Researcher: How does a nanobody grip a patch where exposed aliphatic side chains sit among asparagines and backbone groups? Covering nonpolar surface is generally favorable, but polar groups that lose their water need new partners. Here the patch belongs to a bacterial SH3 domain from Anaerostipes hadrus.

The target is: MKATVCNCEKLCVRANPSKDSNVLTIIDVDTVLECELGESTDWCSITKINGIPAIGYCMSRYLKTDESNNRKEVKHG

The starting nanobody is: QVQLVETGGGLVQPGGSLRLSCTASGFTFSSYSMTWYRQAPGKQRELVAVISDDGKTTNYTDSVRGRFTISRDNTKNMVYLQMNSLKPEDTAVYYCNVYVRQSWGQGTQVTVSS

Predicted starting complex, target first:
């Protein structure tokens, strides 16, 4: 599914679906992802970042999808 | 400006090994996660492996897990891909890049054939 980073200025992309996992990169608000929800709905498995194939995970609460338009404005620095 | 030069490709028999190298310049190499991609003729480019900026965390696409190892040397601005137990389906041009960056080098050809 396509999703867009929201509710934060910057979002960590992590190697595994855990807050203790190493950060692979940091992406900005409004970055477009393709991702899949696993059995845990707290983490999305990233397949593309800005159209570029990727492997990584980010927290689903910071993503807005086409069907879920629950975006809230959050700005950090 | 970012420059990435891939070397180490060649012709190898199935079951063989190769080690690819990537020399990076024009940016602060140690601040970025690095990736290897590959593209076979007539196919879309696919991600093979990723390594964190400090080299401690890696991940792989399922088709290469257990056979390929990504590594880096931040003192030399180098990324490596050790490829073991090579199969014909590993035949492709291999590219290194900064994680999720769109600019590409020329790549290095790997051909696995008997």
């Amino acid at each position: 599914m396509k999703a867009t980073v929201c509710n934060c200025e910057k979002l960590c992309v992590r190697a595994n679906p855990s807050k203790d996992s190493n950060v692979l990169t940091i992406i900005d608000v409004d970055t477009v992802l393709e991702c899949e929800l696993g059995e845990s709905t707290d983490w999305c498995s990233i397949t593309k970042i800005n159209g570029i194939p990727a492997i990584g995970y980010c927290m689903s609460r910071y993503l807005k999808t086409d069907e879920s338009n629950n975006r809230k404005e959050v700005k950090h620095g | 400006q970012v420059q990435l030069v891939e070397t180490g490709g060649g012709l190898v028999q199935p079951g063989g090994s190769l080690r690819l190298s990537c020399t990076a310049s024009g940016f602060t190499f140690s601040s970025y996660s690095m990736t290897w991609y590959r593209q076979a003729p007539g196919k879309q480019r696919e991600l093979v492996a990723v390594i964190s900026d400090d080299g401690k965390t890696t991940n792989y696409t399922d088709s290469v897990r257990g056979r390929f190892t990504i590594s880096r040397d931040n003192t030399k601005n180098m990324v490596y891909l050790q490829m073991n137990s090579l199969k014909p389906e590993d035949t492709a041009v291999y590219y290194c890049n900064v994680y999720v960056r769109q600019s590409w080098g020329q790549g290095t050809q790997v051909t696995v054939s008997s």

Modeller: All structures and binding changes here are computed predictions, not laboratory measurements. Numbering is sequential along each chain, with no antibody scheme. Initially, the binder's framework residues Y37 and L47 cover the target loop from I52 to I55. In CDR1, S33 meets target L24; in CDR2, T57 reaches target A15 and N22; and in CDR3, Y99 lies against target L24, T25, I49 and A54. Each trial is compared with the parent, the best design so far.

Researcher: What happens with Y99N and R101M, both in CDR3?

Modeller: The variant is a poorer predicted binder. Y99 supplies both a broad ring and a hydrogen bond to the backbone of target I55, whereas R101 only grazes target I52. Losing the ring is a plausible cause, but the variant has no reliable pose and the two effects cannot be separated.

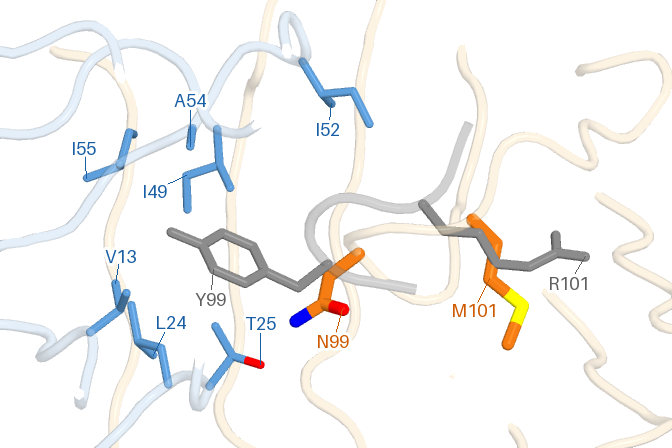
Y99N and R101M overlaid on the parent's pose near target L24, I52 and I55, with old side chains gray, new ones orange and target residues blue. In every panel, a dashed line is a polar contact in that particular model; the discussion ignores those that don't recur across predictions.

Researcher: And Y99M alone?

Modeller: It is predicted to bind more weakly. Methionine is hydrophobic, but lacks the flat face that tyrosine offers target L24 and T25, and has no hydroxyl. That may matter here, though its own placement is uncertain.

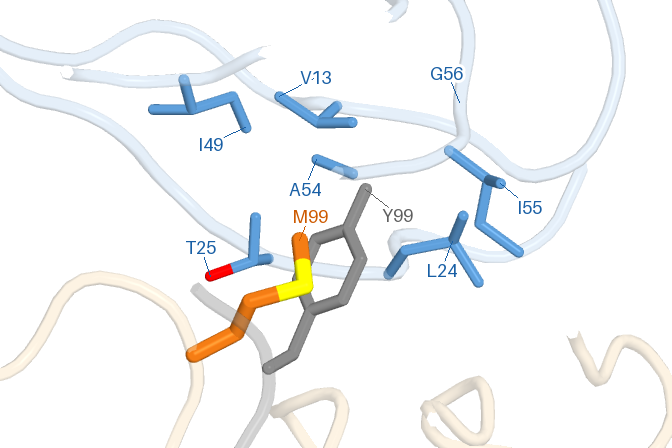
Y99M among target L24, T25, A54 and I55.

Researcher: What about V100W, next door?

Modeller: This substitution is predicted to destabilize the complex. V100 rests against target I49, and an indole may be too bulky for that spot. There is no dependable pose to confirm a clash.

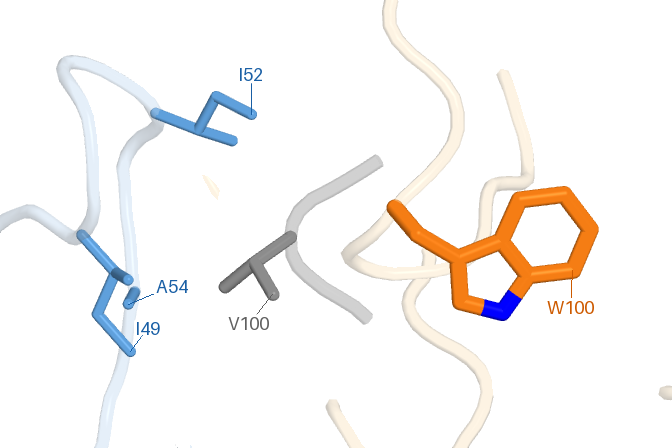
V100W overlaid on the parent's pose beside target I49, I52 and A54.

Researcher: How does K56Q in CDR2 fare?

Modeller: Predicted binding is about the same. Neither side chain keeps a contact with the target, so the charge seems dispensable. Binder Y99 picks up target V13 without evident benefit, and the parent stays.

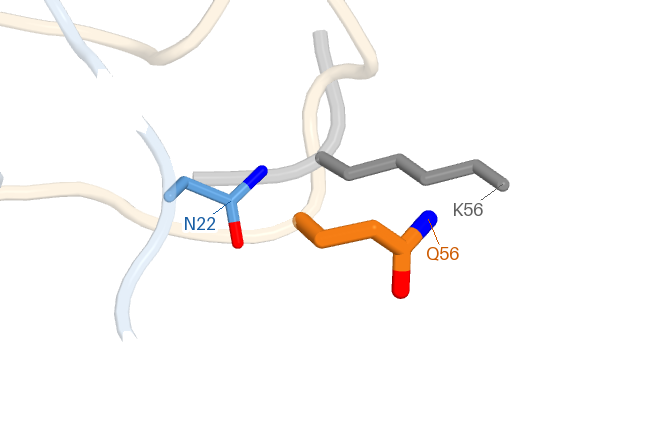
K56Q with target N22.

Researcher: What does Y99I do?

Modeller: It gives a poorer predicted binder, with no clear docking geometry. Short, branched isoleucine probably cannot span target L24, T25, I49 and A54 as tyrosine does, and its side chain cannot hydrogen bond to the target backbone.

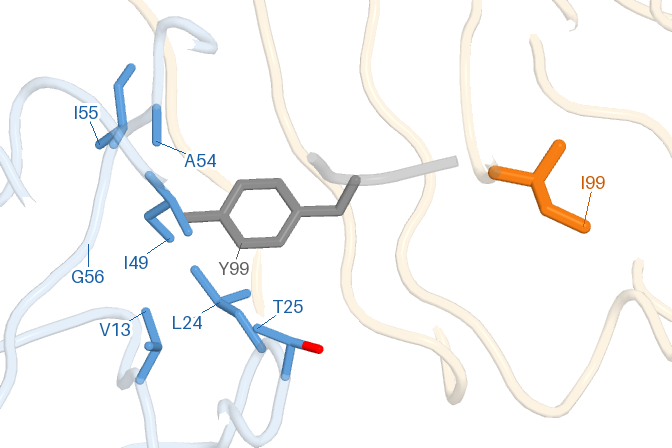
Y99I overlaid on the parent's pose near target L24, T25, I49 and I55.

Researcher: Suppose N59Q in CDR2 comes with Y99F?

Modeller: The pair leaves predicted binding essentially unchanged and is not kept. F99 retains target L24, T25 and A54, but loses I49 and the hydrogen bond to I55. Q59 still touches target I55 and adds hydrogen bonds to target N16 and the A15 backbone. Gains may offset losses, or the ring alone may suffice.

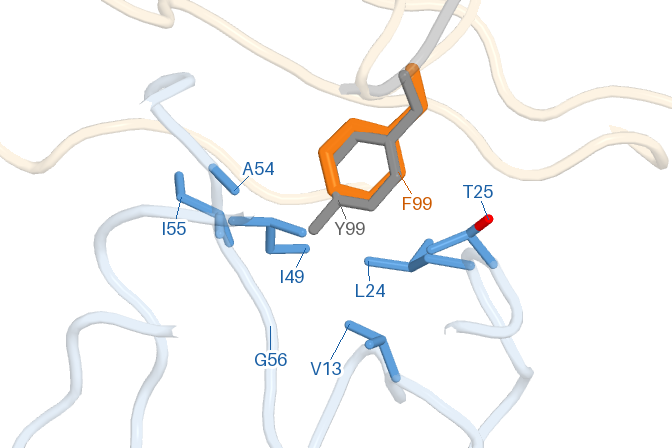
Y99F among target L24, T25, A54 and I55.

Researcher: What about V100G with Q102D in CDR3?

Modeller: The variant is predicted to bind about as well as the parent. The contacts of V100 with target I49 and Q102 with target I52 disappear, and neither new residue finds a lasting partner. However, the nanobody docks differently, so those contacts may still matter in the original pose. The starting design remains the parent.

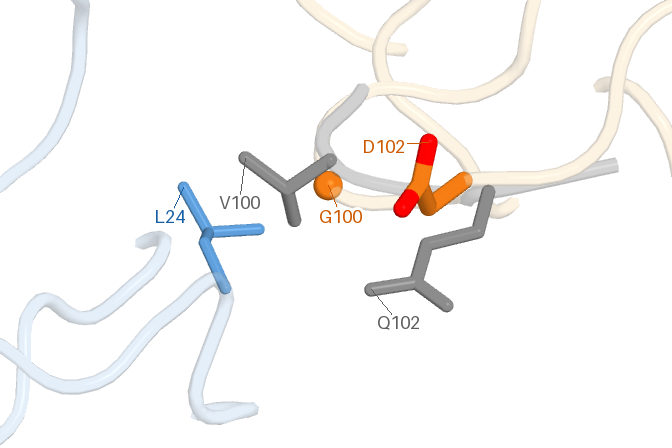
V100G and Q102D with target L24, the old binder overlaid on the new pose.

Researcher: And N59M by itself?

Modeller: It is predicted to bind more tightly, and becomes the parent. N59 touches target I55, while M59 reaches both A15 and I55. A flexible, nonpolar side chain probably suits these aliphatic neighbors better than a short amide. The gain comes even though binder V50 loses touch with target L24.

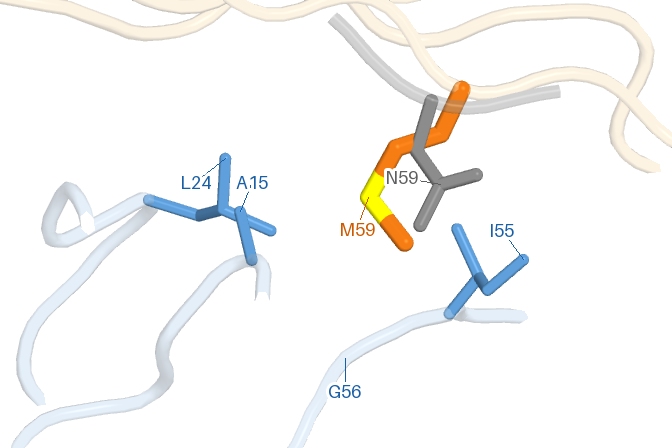
N59M beside target A15, L24 and I55.

Researcher: What follows from adding Y32E in CDR1 and Q102D?

Modeller: The result is a better predicted binder, and both substitutions carry forward alongside M59. The contacts do not explain it: position 32 has no consistent partner before or after, and D102 lies against target I52 as Q102 does. The added negative charge could matter, but neither substitution can take the credit alone.

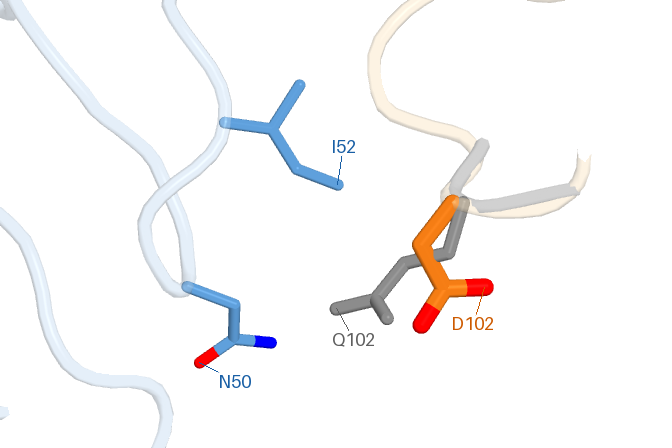
Q102D near target N50 and I52.

Researcher: How about S33L in CDR1?

Modeller: Predicted binding is far weaker. S33 sits against target L24 and hydrogen bonds to its backbone. Leucine removes the hydroxyl and adds bulk where the chains approach closely. Either could be responsible, since the variant cannot be placed reliably.

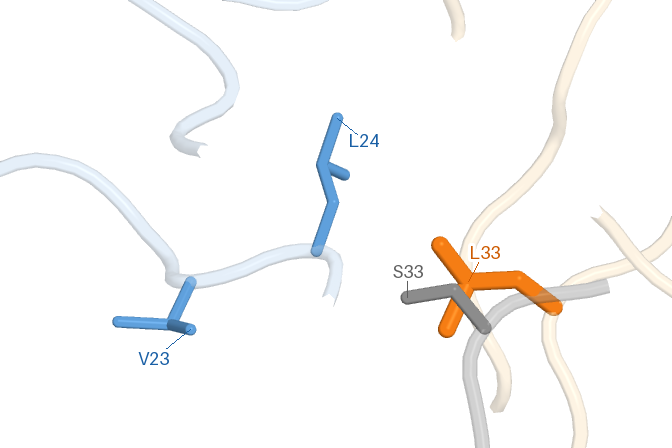
S33L beside target V23 and L24.

Researcher: What if M59N restores the asparagine?

Modeller: The reversal is predicted to destabilize the complex. N59 keeps target I55 but trades methionine's nonpolar contact with target A15 for a backbone hydrogen bond. Elsewhere, binder V50 regains target L24, and binder S52 and D54 gain contacts with target N22. These additions apparently do not make up for methionine, perhaps because a hydrogen bond must first repay the cost of displacing water.

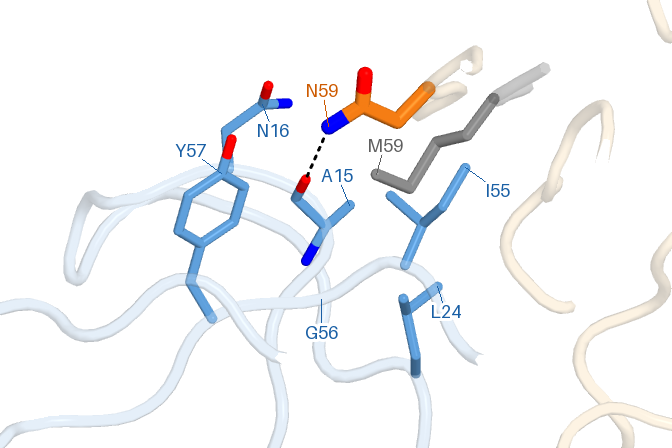
M59N among target A15, N16, L24 and I55.

Researcher: And V100P?

Modeller: It makes a poorer predicted binder. In this parent V100 touches target I49 and I52, whereas proline touches T25 and I49. Binder T57 settles against target N22, but binder S52 loses its hydrogen bond there, and S33 loses its packing against target L24. Proline's constrained backbone may reshape CDR3 and shift the wider interface.

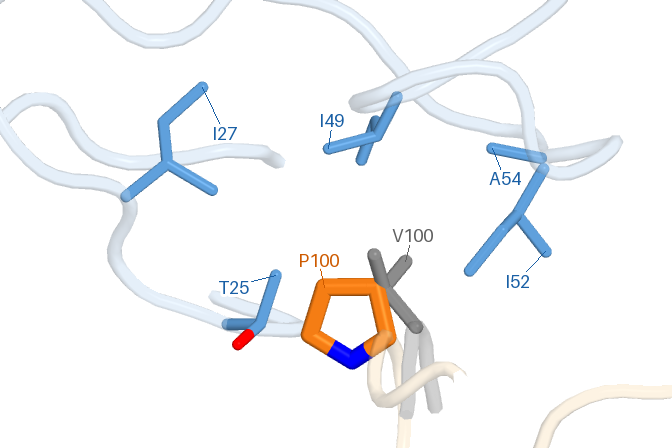
V100P near target T25, I49 and I52.

Researcher: What comes of S52L in CDR2 together with Y99W?

Modeller: The pair is predicted to bind much more weakly, and no trustworthy pose emerges. Leucine cannot replace the hydrogen bond from S52 to target N22. Tryptophan may be too large for tyrosine's place among target V13, L24, T25 and A54. The trial does not show which costs more.

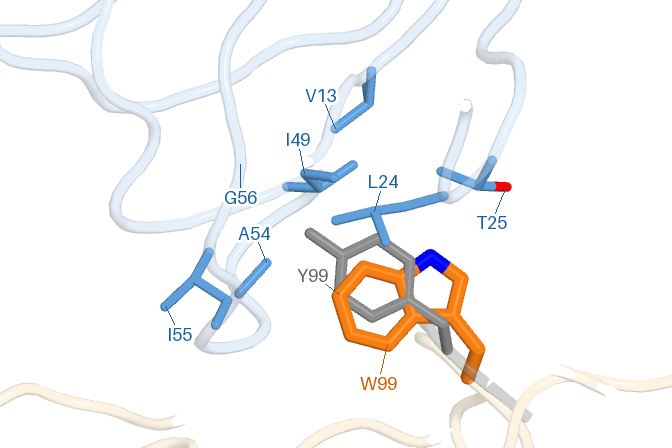
Y99W among target V13, L24, T25 and A54.

Researcher: And Y99Q with D102Q?

Modeller: Together they are predicted to destabilize the complex greatly. Q99 puts a polar amide where a ring meets largely nonpolar target surface, while Q102 undoes part of the earlier favorable pair, beside target I52. Both could contribute, but the new contacts are uncertain.

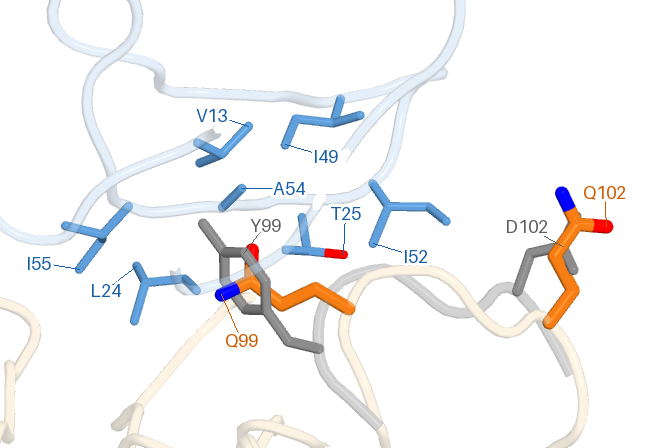
Y99Q and D102Q overlaid on the parent's pose near target L24, T25, I52 and I55.

Researcher: How does Y99M behave in the current parent?

Modeller: This time predicted binding hardly changes. M99 keeps target L24 and T25 while giving up V13, A54 and the hydrogen bond to I55, and binder V50 gains target I55. Since the same substitution is unfavorable in the starting design, the changes carried forward may make the interface less dependent on tyrosine. The parent keeps Y99.

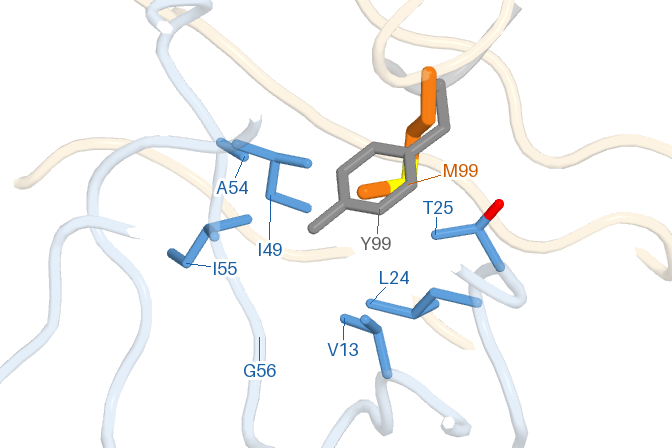
Y99M with target V13, L24, T25 and I55.

Researcher: What about S52T with Y99L?

Modeller: That variant is a poorer predicted binder. T52 only brushes target N22 and L24, losing serine's hydrogen bond to N22. L99 holds just target L24 and T25, while binder M59 gains L24. Methionine at 99 is tolerated with the same partners, so the cause may be leucine's branched shape or the change at 52.

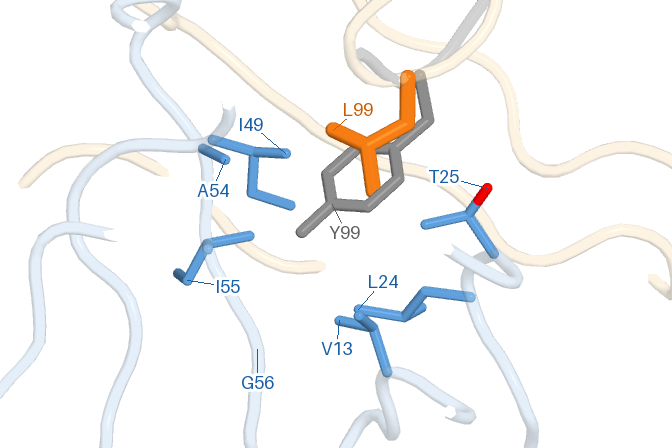
Y99L among target V13, L24, T25 and A54.

Researcher: What does S33Q do?

Modeller: It is predicted to bind far more weakly, with no well-defined pose. Glutamine can form hydrogen bonds, but its amide lies farther out than the serine hydroxyl. Taken with S33L, this suggests that a long side chain, polar or not, fits poorly against the backbone of target L24.

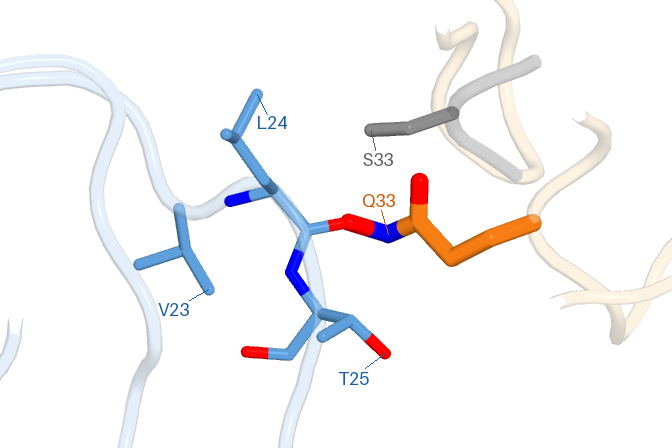
S33Q beside target V23, L24 and T25.

Researcher: And S33T combined with T57D in CDR2?

Modeller: This is a far better predicted binder, and both substitutions are kept. T33 preserves serine's contact with target L24 and the backbone hydrogen bond, while adding a methyl group. Where T57 only hydrogen bonds to target N22, D57 bonds to both N16 and N22 and nestles against A15 and N22. A carboxylate is well suited to accepting hydrogen bonds from asparagine amides. Binder M59 also gains target L24, while binder S52 loses its bond to N22. The new polar network is a plausible explanation, but neither substitution is tested alone.

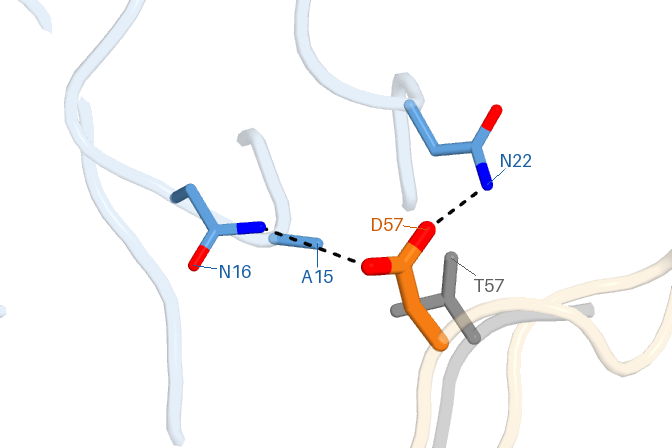
T57D with target A15, N16 and N22.

Researcher: Which design is best overall?

Modeller: The one carrying Y32E, S33T, T57D, N59M and Q102D. It is predicted to bind far more tightly than the start, with moderate confidence in the modelled interface.

Its sequence is: QVQLVETGGGLVQPGGSLRLSCTASGFTFSSETMTWYRQAPGKQRELVAVISDDGKDTMYTDSVRGRFTISRDNTKNMVYLQMNSLKPEDTAVYYCNVYVRDSWGQGTQVTVSS

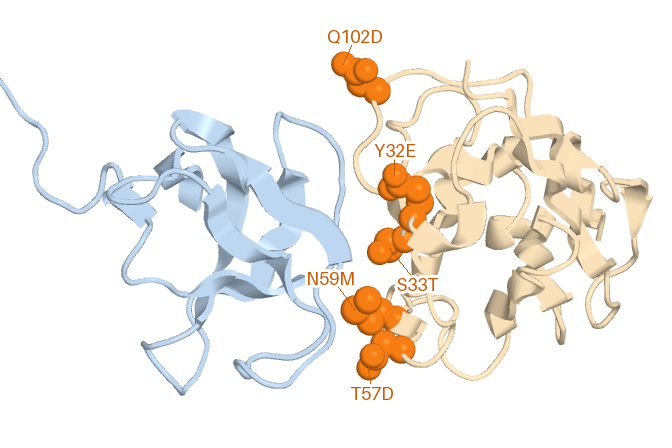
The whole final complex, with the target pale blue, the binder pale orange and side chains that differ from the start as orange spheres.

Researcher: So what does this target want from a binder?

Modeller: The predictions favor nonpolar cover for target A15, L24 and I55, with short polar side chains nearby. On the binder, that means methionine over asparagine at 59, and a small hydroxyl residue at 33 for the backbone of target L24. Aspartate at 57, favored together with T33, engages target N16 and N22, and binder D54 also bonds to N22. Tyrosine is the most dependable choice at 99, although phenylalanine alongside Q59, and methionine in one parent, are tolerated.

Binder Y37 and L47 cover the target loop around P53, though no trial varies them. V100 suits target I49 and I52, and E32 and D102 are favored as a pair for unclear reasons. The predictions argue against long side chains at 33 and tryptophan or proline at 100. At 99 they disfavor isoleucine and, on the weaker evidence of paired substitutions, amides, leucine and tryptophan.